# Mutating a minibinder against a Desulfobacter Nif11 domain protein

Target, a Nif11 domain-containing protein from Desulfobacter: MTIQNAINFIRQAQHDNDFRSKLVKADTSQIRQEILDQNDLIFTPEEFEEAYSLTLFKCQHQENADALMAFRMWWIMLYRSPDSGVTSP

Starting binder, 89 residues: SKAFKKAILSAVLAAMASLVNPEERSMSGLEILAILDLADSGVKKDPDLRRAVAKRFGIDPDDVDALIRIAKRNARYLIEKEIKRILGQ

Co-folded model of the target and the binder:
Amino acid sequence: MTIQNAINFIRQAQHDNDFRSKLVKADTSQIRQEILDQNDLIFTPEEFEEAYSLTLFKCQHQENADALMAFRMWWIMLYRSPDSGVTSP
Amino acid sequence: SKAFKKAILSAVLAAMASLVNPEERSMSGLEILAILDLADSGVKKDPDLRRAVAKRFGIDPDDVDALIRIAKRNARYLIEKEIKRILGQ
Repeated sequence: MTIQNAINFIRQAQHDNDFRSKLVKADTSQIRQEILDQNDLIFTPEEFEEAYSLTLFKCQHQENADALMAFRMWWIMLYRSPDSGVTSP
Repeated sequence: SKAFKKAILSAVLAAMASLVNPEERSMSGLEILAILDLADSGVKKDPDLRRAVAKRFGIDPDDVDALIRIAKRNARYLIEKEIKRILGQ
């Protein structure tokens, strides 16, 4: 687990539509984690936020910064999303 | 029509930002869900709105429905938690 893995994840997911689709189609957080593991992209939420901040700092165009901010929202909603079969008492 | 699409896109971004940033949340779960319902209806009727949402999030236009569905699931979970706090506290 490293910040570099999170940087690589951001770079790959922004450019690889099939990779994004695989993550969205995963039914559980466990499957999403396995996809990340198979691609050597294991990172913590803290490492993701730091990688996001570093990547955002390097943005020179507002359109790219806007896309990165939306990407962060997409990822957070995805990894925090309850599985469709998950219930709470 | 152009102003309407911009208003919906801005509202969707604000609603999703409210979902992912609970400490900065300015909307209730019900307000978020109402906005997401309008967006869901809007992207089904207007291909230009669908593409604008997809472009903003860096995803395939065909995945916009999945994005909104995931966001609605998060909003419903938030509503459930809000109700439980009111009734159990």

The site is a largely hydrophobic stretch of target helix (A70, M73, I76, M77, L78, R80), the loop after it (P82), and R20 and S21 on another helix. The binder meets it with M16 and V20 on helix 1, F57 on helix 3, G58 in a loop, and D63, I70, R73 and Y77 on helix 4.

Nothing here is measured: every structure and effect is a computed prediction. Each step mutates the template, the best design so far.

## 1. L67M

The predicted grip of the L67M variant on the target loosens. L67, on helix 4, grazes the target's W74 and M77, while the variant has no reliable bound pose. Branched leucine may fit here better than flexible methionine.

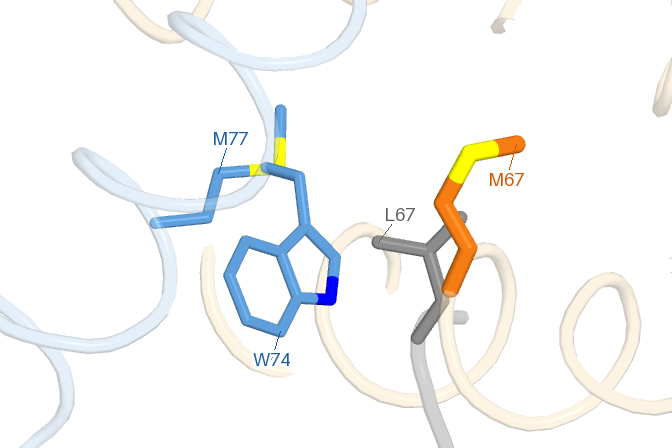
L67M beside the target's W74 and M77, with the old side chain gray, the new one orange and target residues blue. Each close-up shows one of several predicted models, with close polar atoms joined by dashes; the discussion ignores those that don't recur across predictions.

## 2. E80D

Flag on E80D: possible no-op for predicted affinity. E80, on helix 4, only brushes the target's S88. The shorter aspartate loses that touch, which appears dispensable. The template keeps E80.

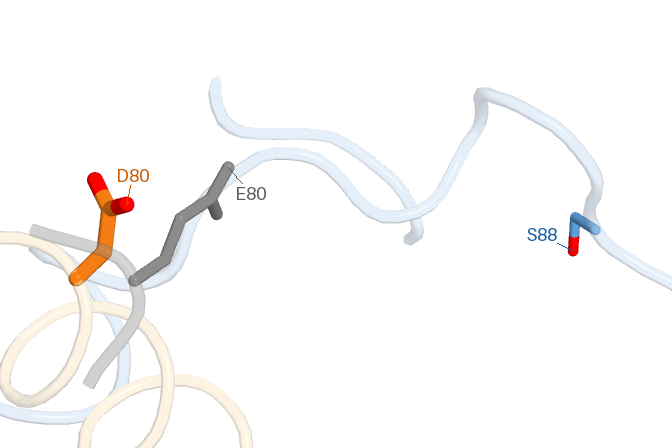
E80D near the target's S88.

## 3. V12I

When V12I is introduced, predicted binding is essentially unchanged. Neither side chain at this helix 1 position keeps contact with the target. Binder R73 gains a hydrogen bond to the target's S81, without evident benefit. V12 stays.

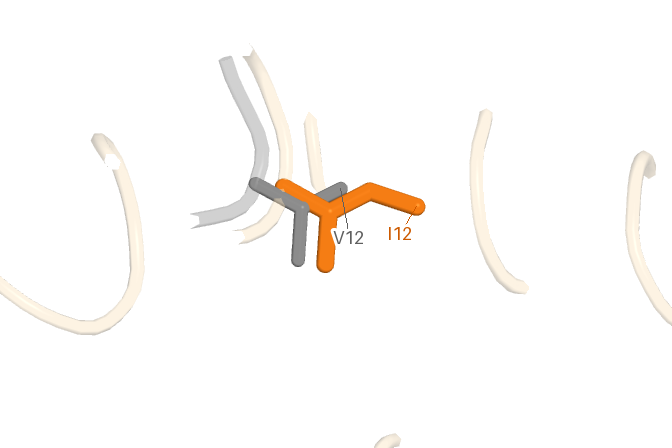
V12I, with no target residue close enough to draw.

## 4. V20D

The modelled grip of the V20D variant loosens. V20, on helix 1, rests against the target's M73 and I76, and its backbone hydrogen-bonds to the target's R80. With aspartate, no dependable pose emerges, probably because burying a charge against these nonpolar side chains is costly.

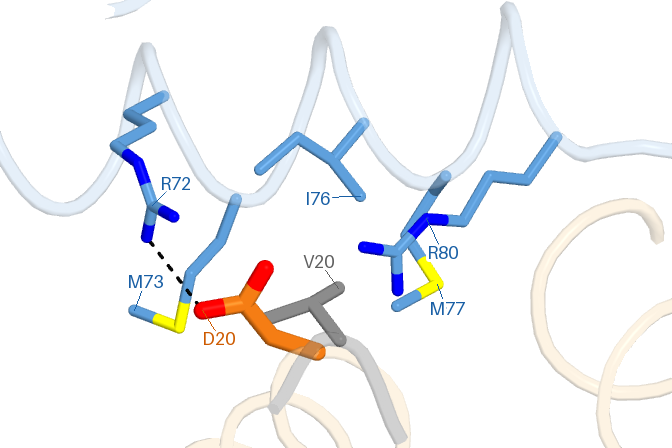
V20D among the target's R72, M73, I76, M77 and R80.

## 5. I59M

Flag on I59M: possible large gain in predicted affinity. Loop residue I59 lightly touches the target's R20 and W74. Methionine does likewise and also reaches the target's N17, while binder R73 gains a hydrogen bond to the target's S81.

That bond brings no benefit in step 3, and these small changes hardly explain the gain. A slender, flexible chain may simply settle better here. M59 enters the template.

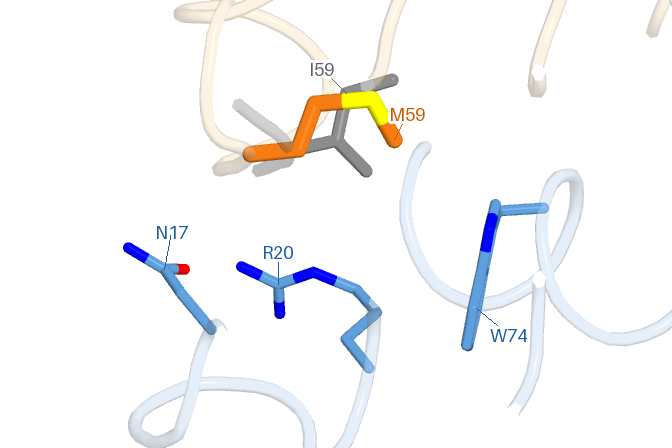
I59M beside the target's N17, R20 and W74.

## 6. M59Y

When M59Y is introduced, predicted binding is greatly weakened. Tyrosine turns methionine's light touches into packing against the target's R20 and W74, with a hydrogen bond to W74. However, binder F57 loses its packing on the target's M73, and binder R73 on P82. The rigid ring may win local contacts by shifting the rest of the binder.

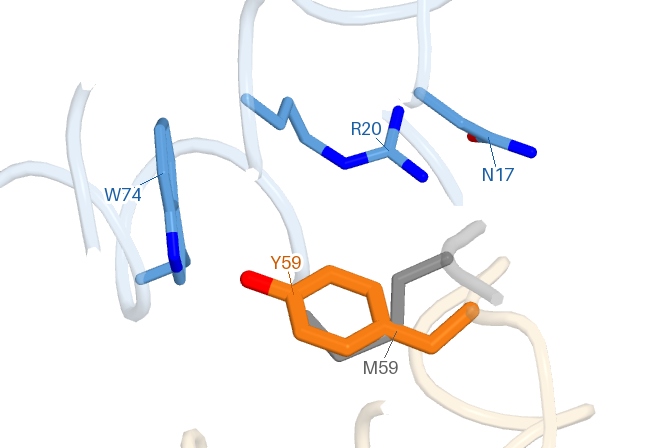
M59Y beside the target's N17, R20 and W74.

## 7. L19Q

The L19Q variant's computed hold on the target slackens. Both side chains at this helix 1 position skim the target's M77 and R80. Binder D63 gains packing on the target's S21 and V24, and binder A66 on V24, so lost contacts are not the explanation. A polar amide may be a poorer neighbor for methionine.

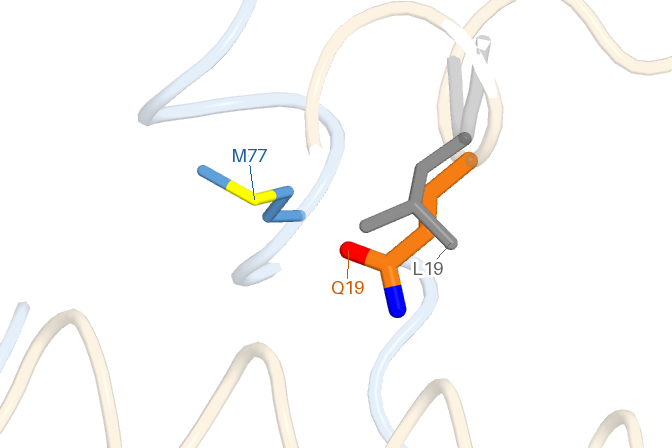
L19Q next to the target's M77.

## 8. R69Q and N74Q

Flag on R69Q with N74Q: possible loss of predicted affinity. Both lie on helix 4, where position 69 has no lasting target contact before or after. Q74 keeps asparagine's hydrogen bond to the target's M77 backbone and adds packing on M77, R80 and S81.

Binder L19 and V20 gain packing on the target's M77, and D63 on S21, but binder R73 leaves the target's P82. Neither mutation can be blamed alone, and both are dropped.

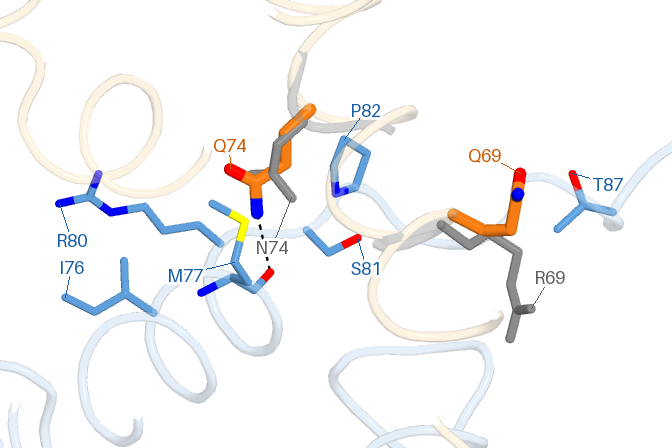
N74Q and R69Q, with the target's M77, R80, S81 and P82 among the residues drawn.

## 9. R56E

When R56E is introduced, modelled binding weakens. R56, on helix 3, grazes the target's A67 and A70, while glutamate reaches only A70. The new negative charge may sit poorly near the target's D66.

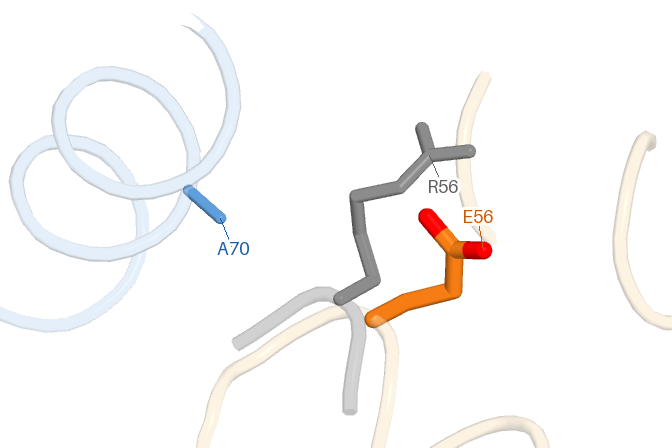
R56E near the target's A70.

## 10. R56Q

The predicted grip of the R56Q variant loosens. Glutamine also keeps only the light touch on the target's A70. Since it is neutral, charge repulsion cannot explain both losses. These polar ends may suit an alanine-rich surface poorly, though the contacts settle little.

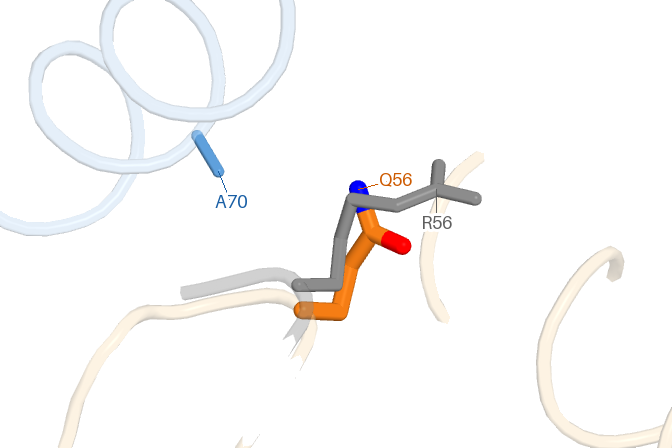
R56Q near the target's A70.

## 11. A71L

Flag on A71L: possible large loss of predicted affinity. A71, on helix 4, sits against the target's M77, and the leucine variant yields no trustworthy pose. There is probably room for little more than a methyl group.

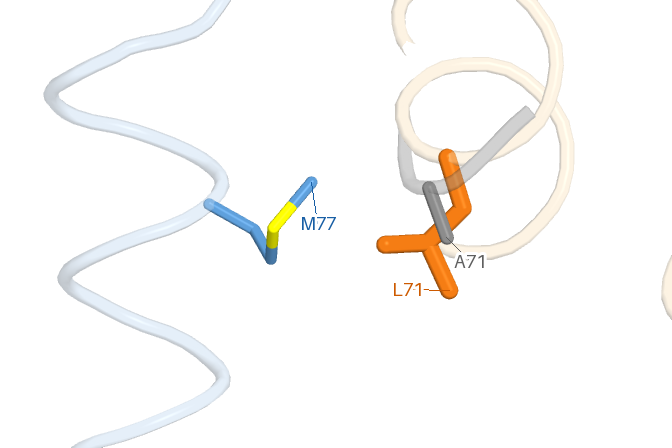
A71L against the target's M77.

## 12. F57M and I70W

When F57M and I70W are introduced together, predicted binding is much weaker. Binder F57 covers the target's A70 and M73, and binder I70 lies against M77 and L78. The variant has no convincing pose. Losing a ring at one hydrophobic patch or crowding the other could be responsible, but this step cannot separate them.

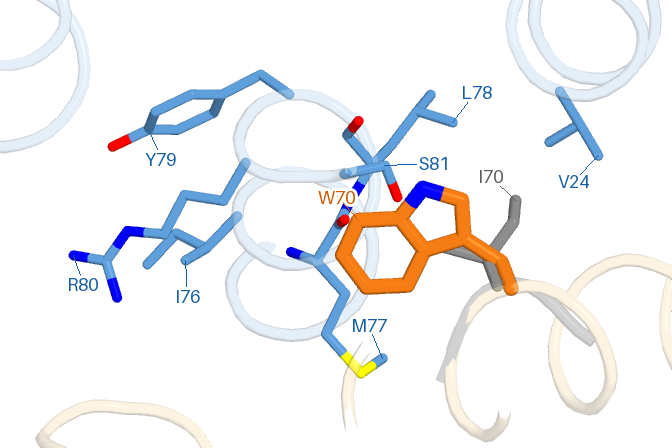
I70W, with the variant laid onto the earlier design's pose, near the target's V24, M77, L78 and S81.

## 13. A17L

The computed grip of the A17L variant loosens. At this helix 1 position, leucine only brushes the target's M73, as alanine does, and binder R73 loses its hydrogen bond to the target's S81. The added bulk brings no packing and may nudge the helices.

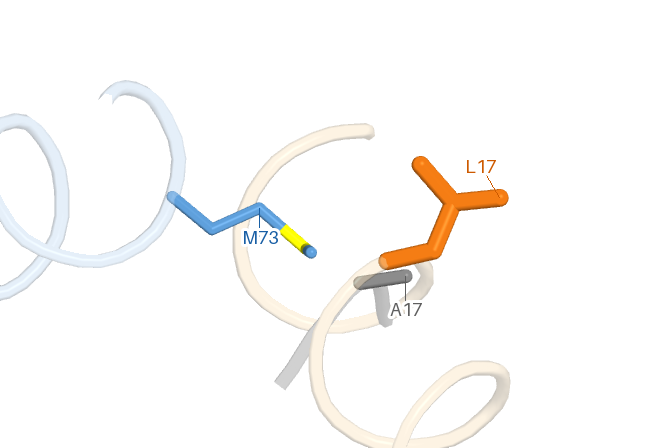
A17L beside the target's M73.

## 14. D63T

Flag on D63T: possible loss of predicted affinity. In this template, D63 on helix 4 just touches the target's N17. Threonine hydrogen-bonds to the target's S21 and packs against V24 and K25, while binder R73 comes off the target's P82. Giving up a negative charge near the target's R20 and K25 may outweigh the new contacts.

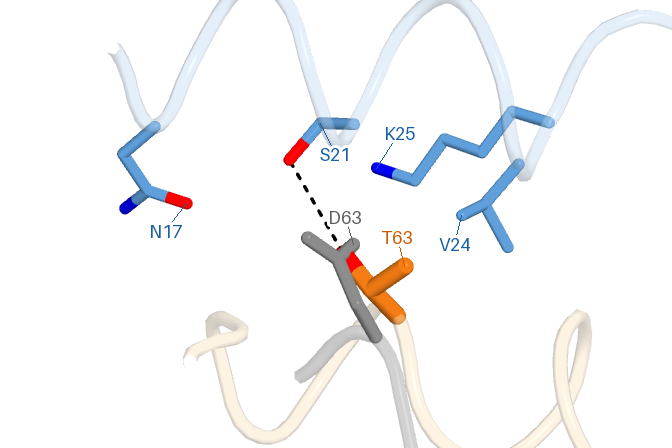
D63T among the target's N17, S21, V24 and K25.

## 15. A66D

When A66D is introduced, predicted binding improves. A66, on helix 4, barely reaches the target's V24. Aspartate packs against it and forms a salt bridge with the target's K25, the likely source of the gain.

Binder M16 also gains packing on the target's M73, while binder R73 loses its hydrogen bond to S81. D66 joins the template.

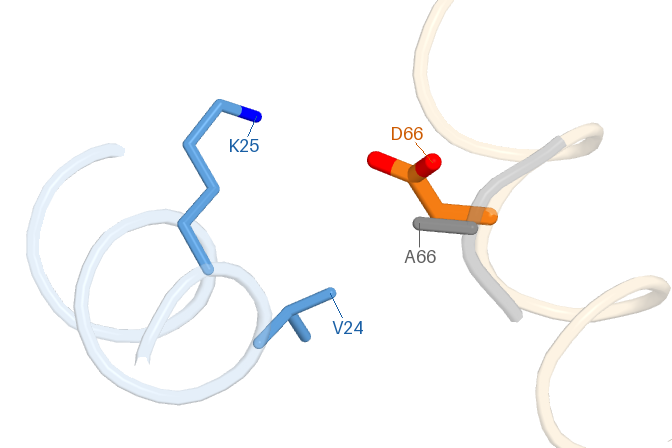
A66D beside the target's V24 and K25.

## 16. I79L

The modelled grip of the I79L variant neither tightens nor loosens. Neither isomer at this helix 4 position makes sustained target contact, so the swap probably leaves the interface alone. I79 stays.

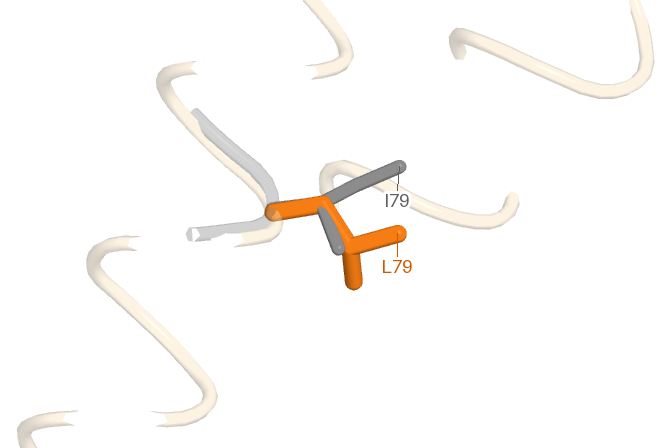
I79L, with no target residue close enough to draw.

## 17. V20D

Flag on V20D in the current template: possible large loss of predicted affinity. Valine still packs against the target's M73 and I76, and aspartate again leaves no reliable pose. Gains elsewhere apparently cannot offset a charge at this hydrophobic spot.

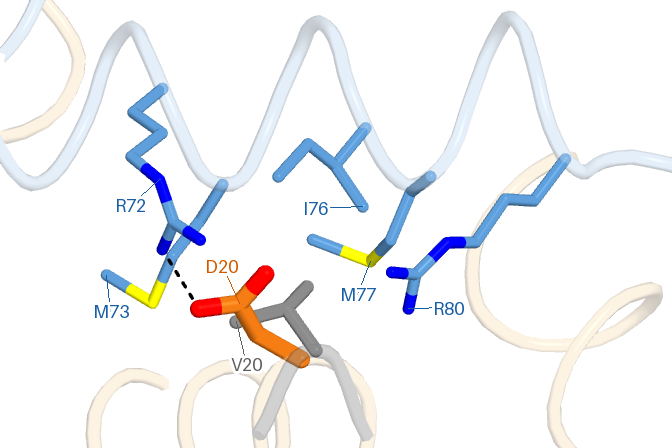
V20D among the target's R72, M73, I76, M77 and R80.

## 18. F57A

When F57A is introduced, predicted binding falls sharply. Phenylalanine's packing on the target's A70 and M73 shrinks to faint contact with A67 and A70. Binder M59 gains packing on the target's W74, and binder D63 a salt bridge with R20, without making up the loss. The ring looks like an anchor, consistent with step 12.

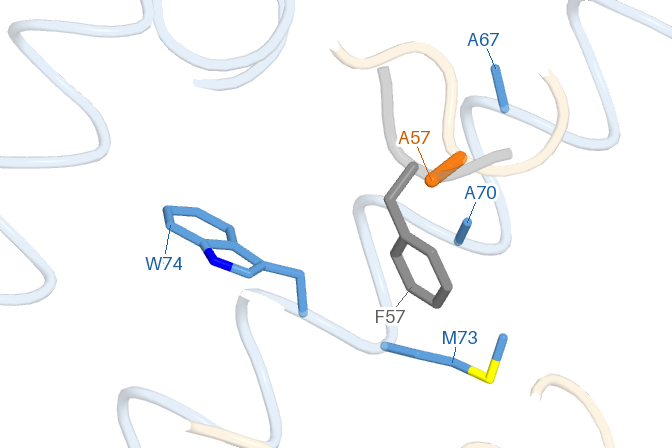
F57A facing the target's A67, A70, M73 and W74.

## 19. R56I and N74L

The predicted grip of the variant with R56I and N74L tightens. In this template, R56 packs against the target's D66, whereas I56 only grazes the target's A70. N74 packs on the target's M77 and hydrogen-bonds to its backbone and to S81. L74 instead packs against R80 and S81.

Binder D63 gains a hydrogen bond to the target's S21 and packing on S21 and V24. Binder M16 loses packing on the target's M73, and binder I70 and A71 on M77. Nonpolar side chains may suit these edges, but neither mutation earns separate credit. Both are carried forward.

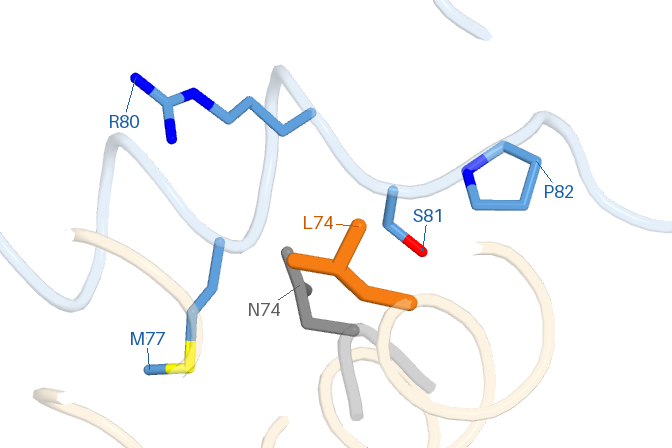
N74L beside the target's M77, R80, S81 and P82.

## The resulting design

The best design carries R56I, I59M, A66D and N74L: SKAFKKAILSAVLAAMASLVNPEERSMSGLEILAILDLADSGVKKDPDLRRAVAKIFGMDPDDVDDLIRIAKRLARYLIEKEIKRILGQ

It is predicted to bind far better than the start, with a confidently modelled interface.

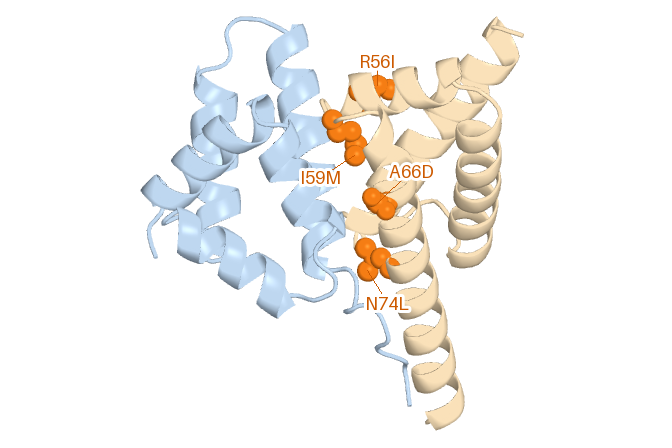
The whole final complex, with the target pale blue, the binder pale orange and side chains that differ from the start as orange spheres.

## What this target wants

The predictions favor hydrophobic cover for the target's central helix: binder F57 on A70 and M73, V20 on M73 and I76, M16 on M77, L67 on W74 and M77, and I70 on L78 and nearby V24. Position 57 seems to need its ring, position 20 a nonpolar side chain, and position 71 a small one.

On one flank, they favor acidic binder D63 and D66 facing the target's K25, and flexible methionine at 59, beside backbone hydrogen bonds from F57 and G58 to the target's R20. On the other, binder R73 and Y77 rest on the target's P82. Leucine at 74 and isoleucine at 56 are supported only as a pair.

The predictions argue against charge at binder position 20, glutamate or glutamine at 56, glutamine at 19, methionine at 67, leucine at 17 or 71, and tyrosine at 59. Extra local contacts are no guarantee, since several variants gain them while binder R73 leaves the target's P82, and are predicted to bind worse.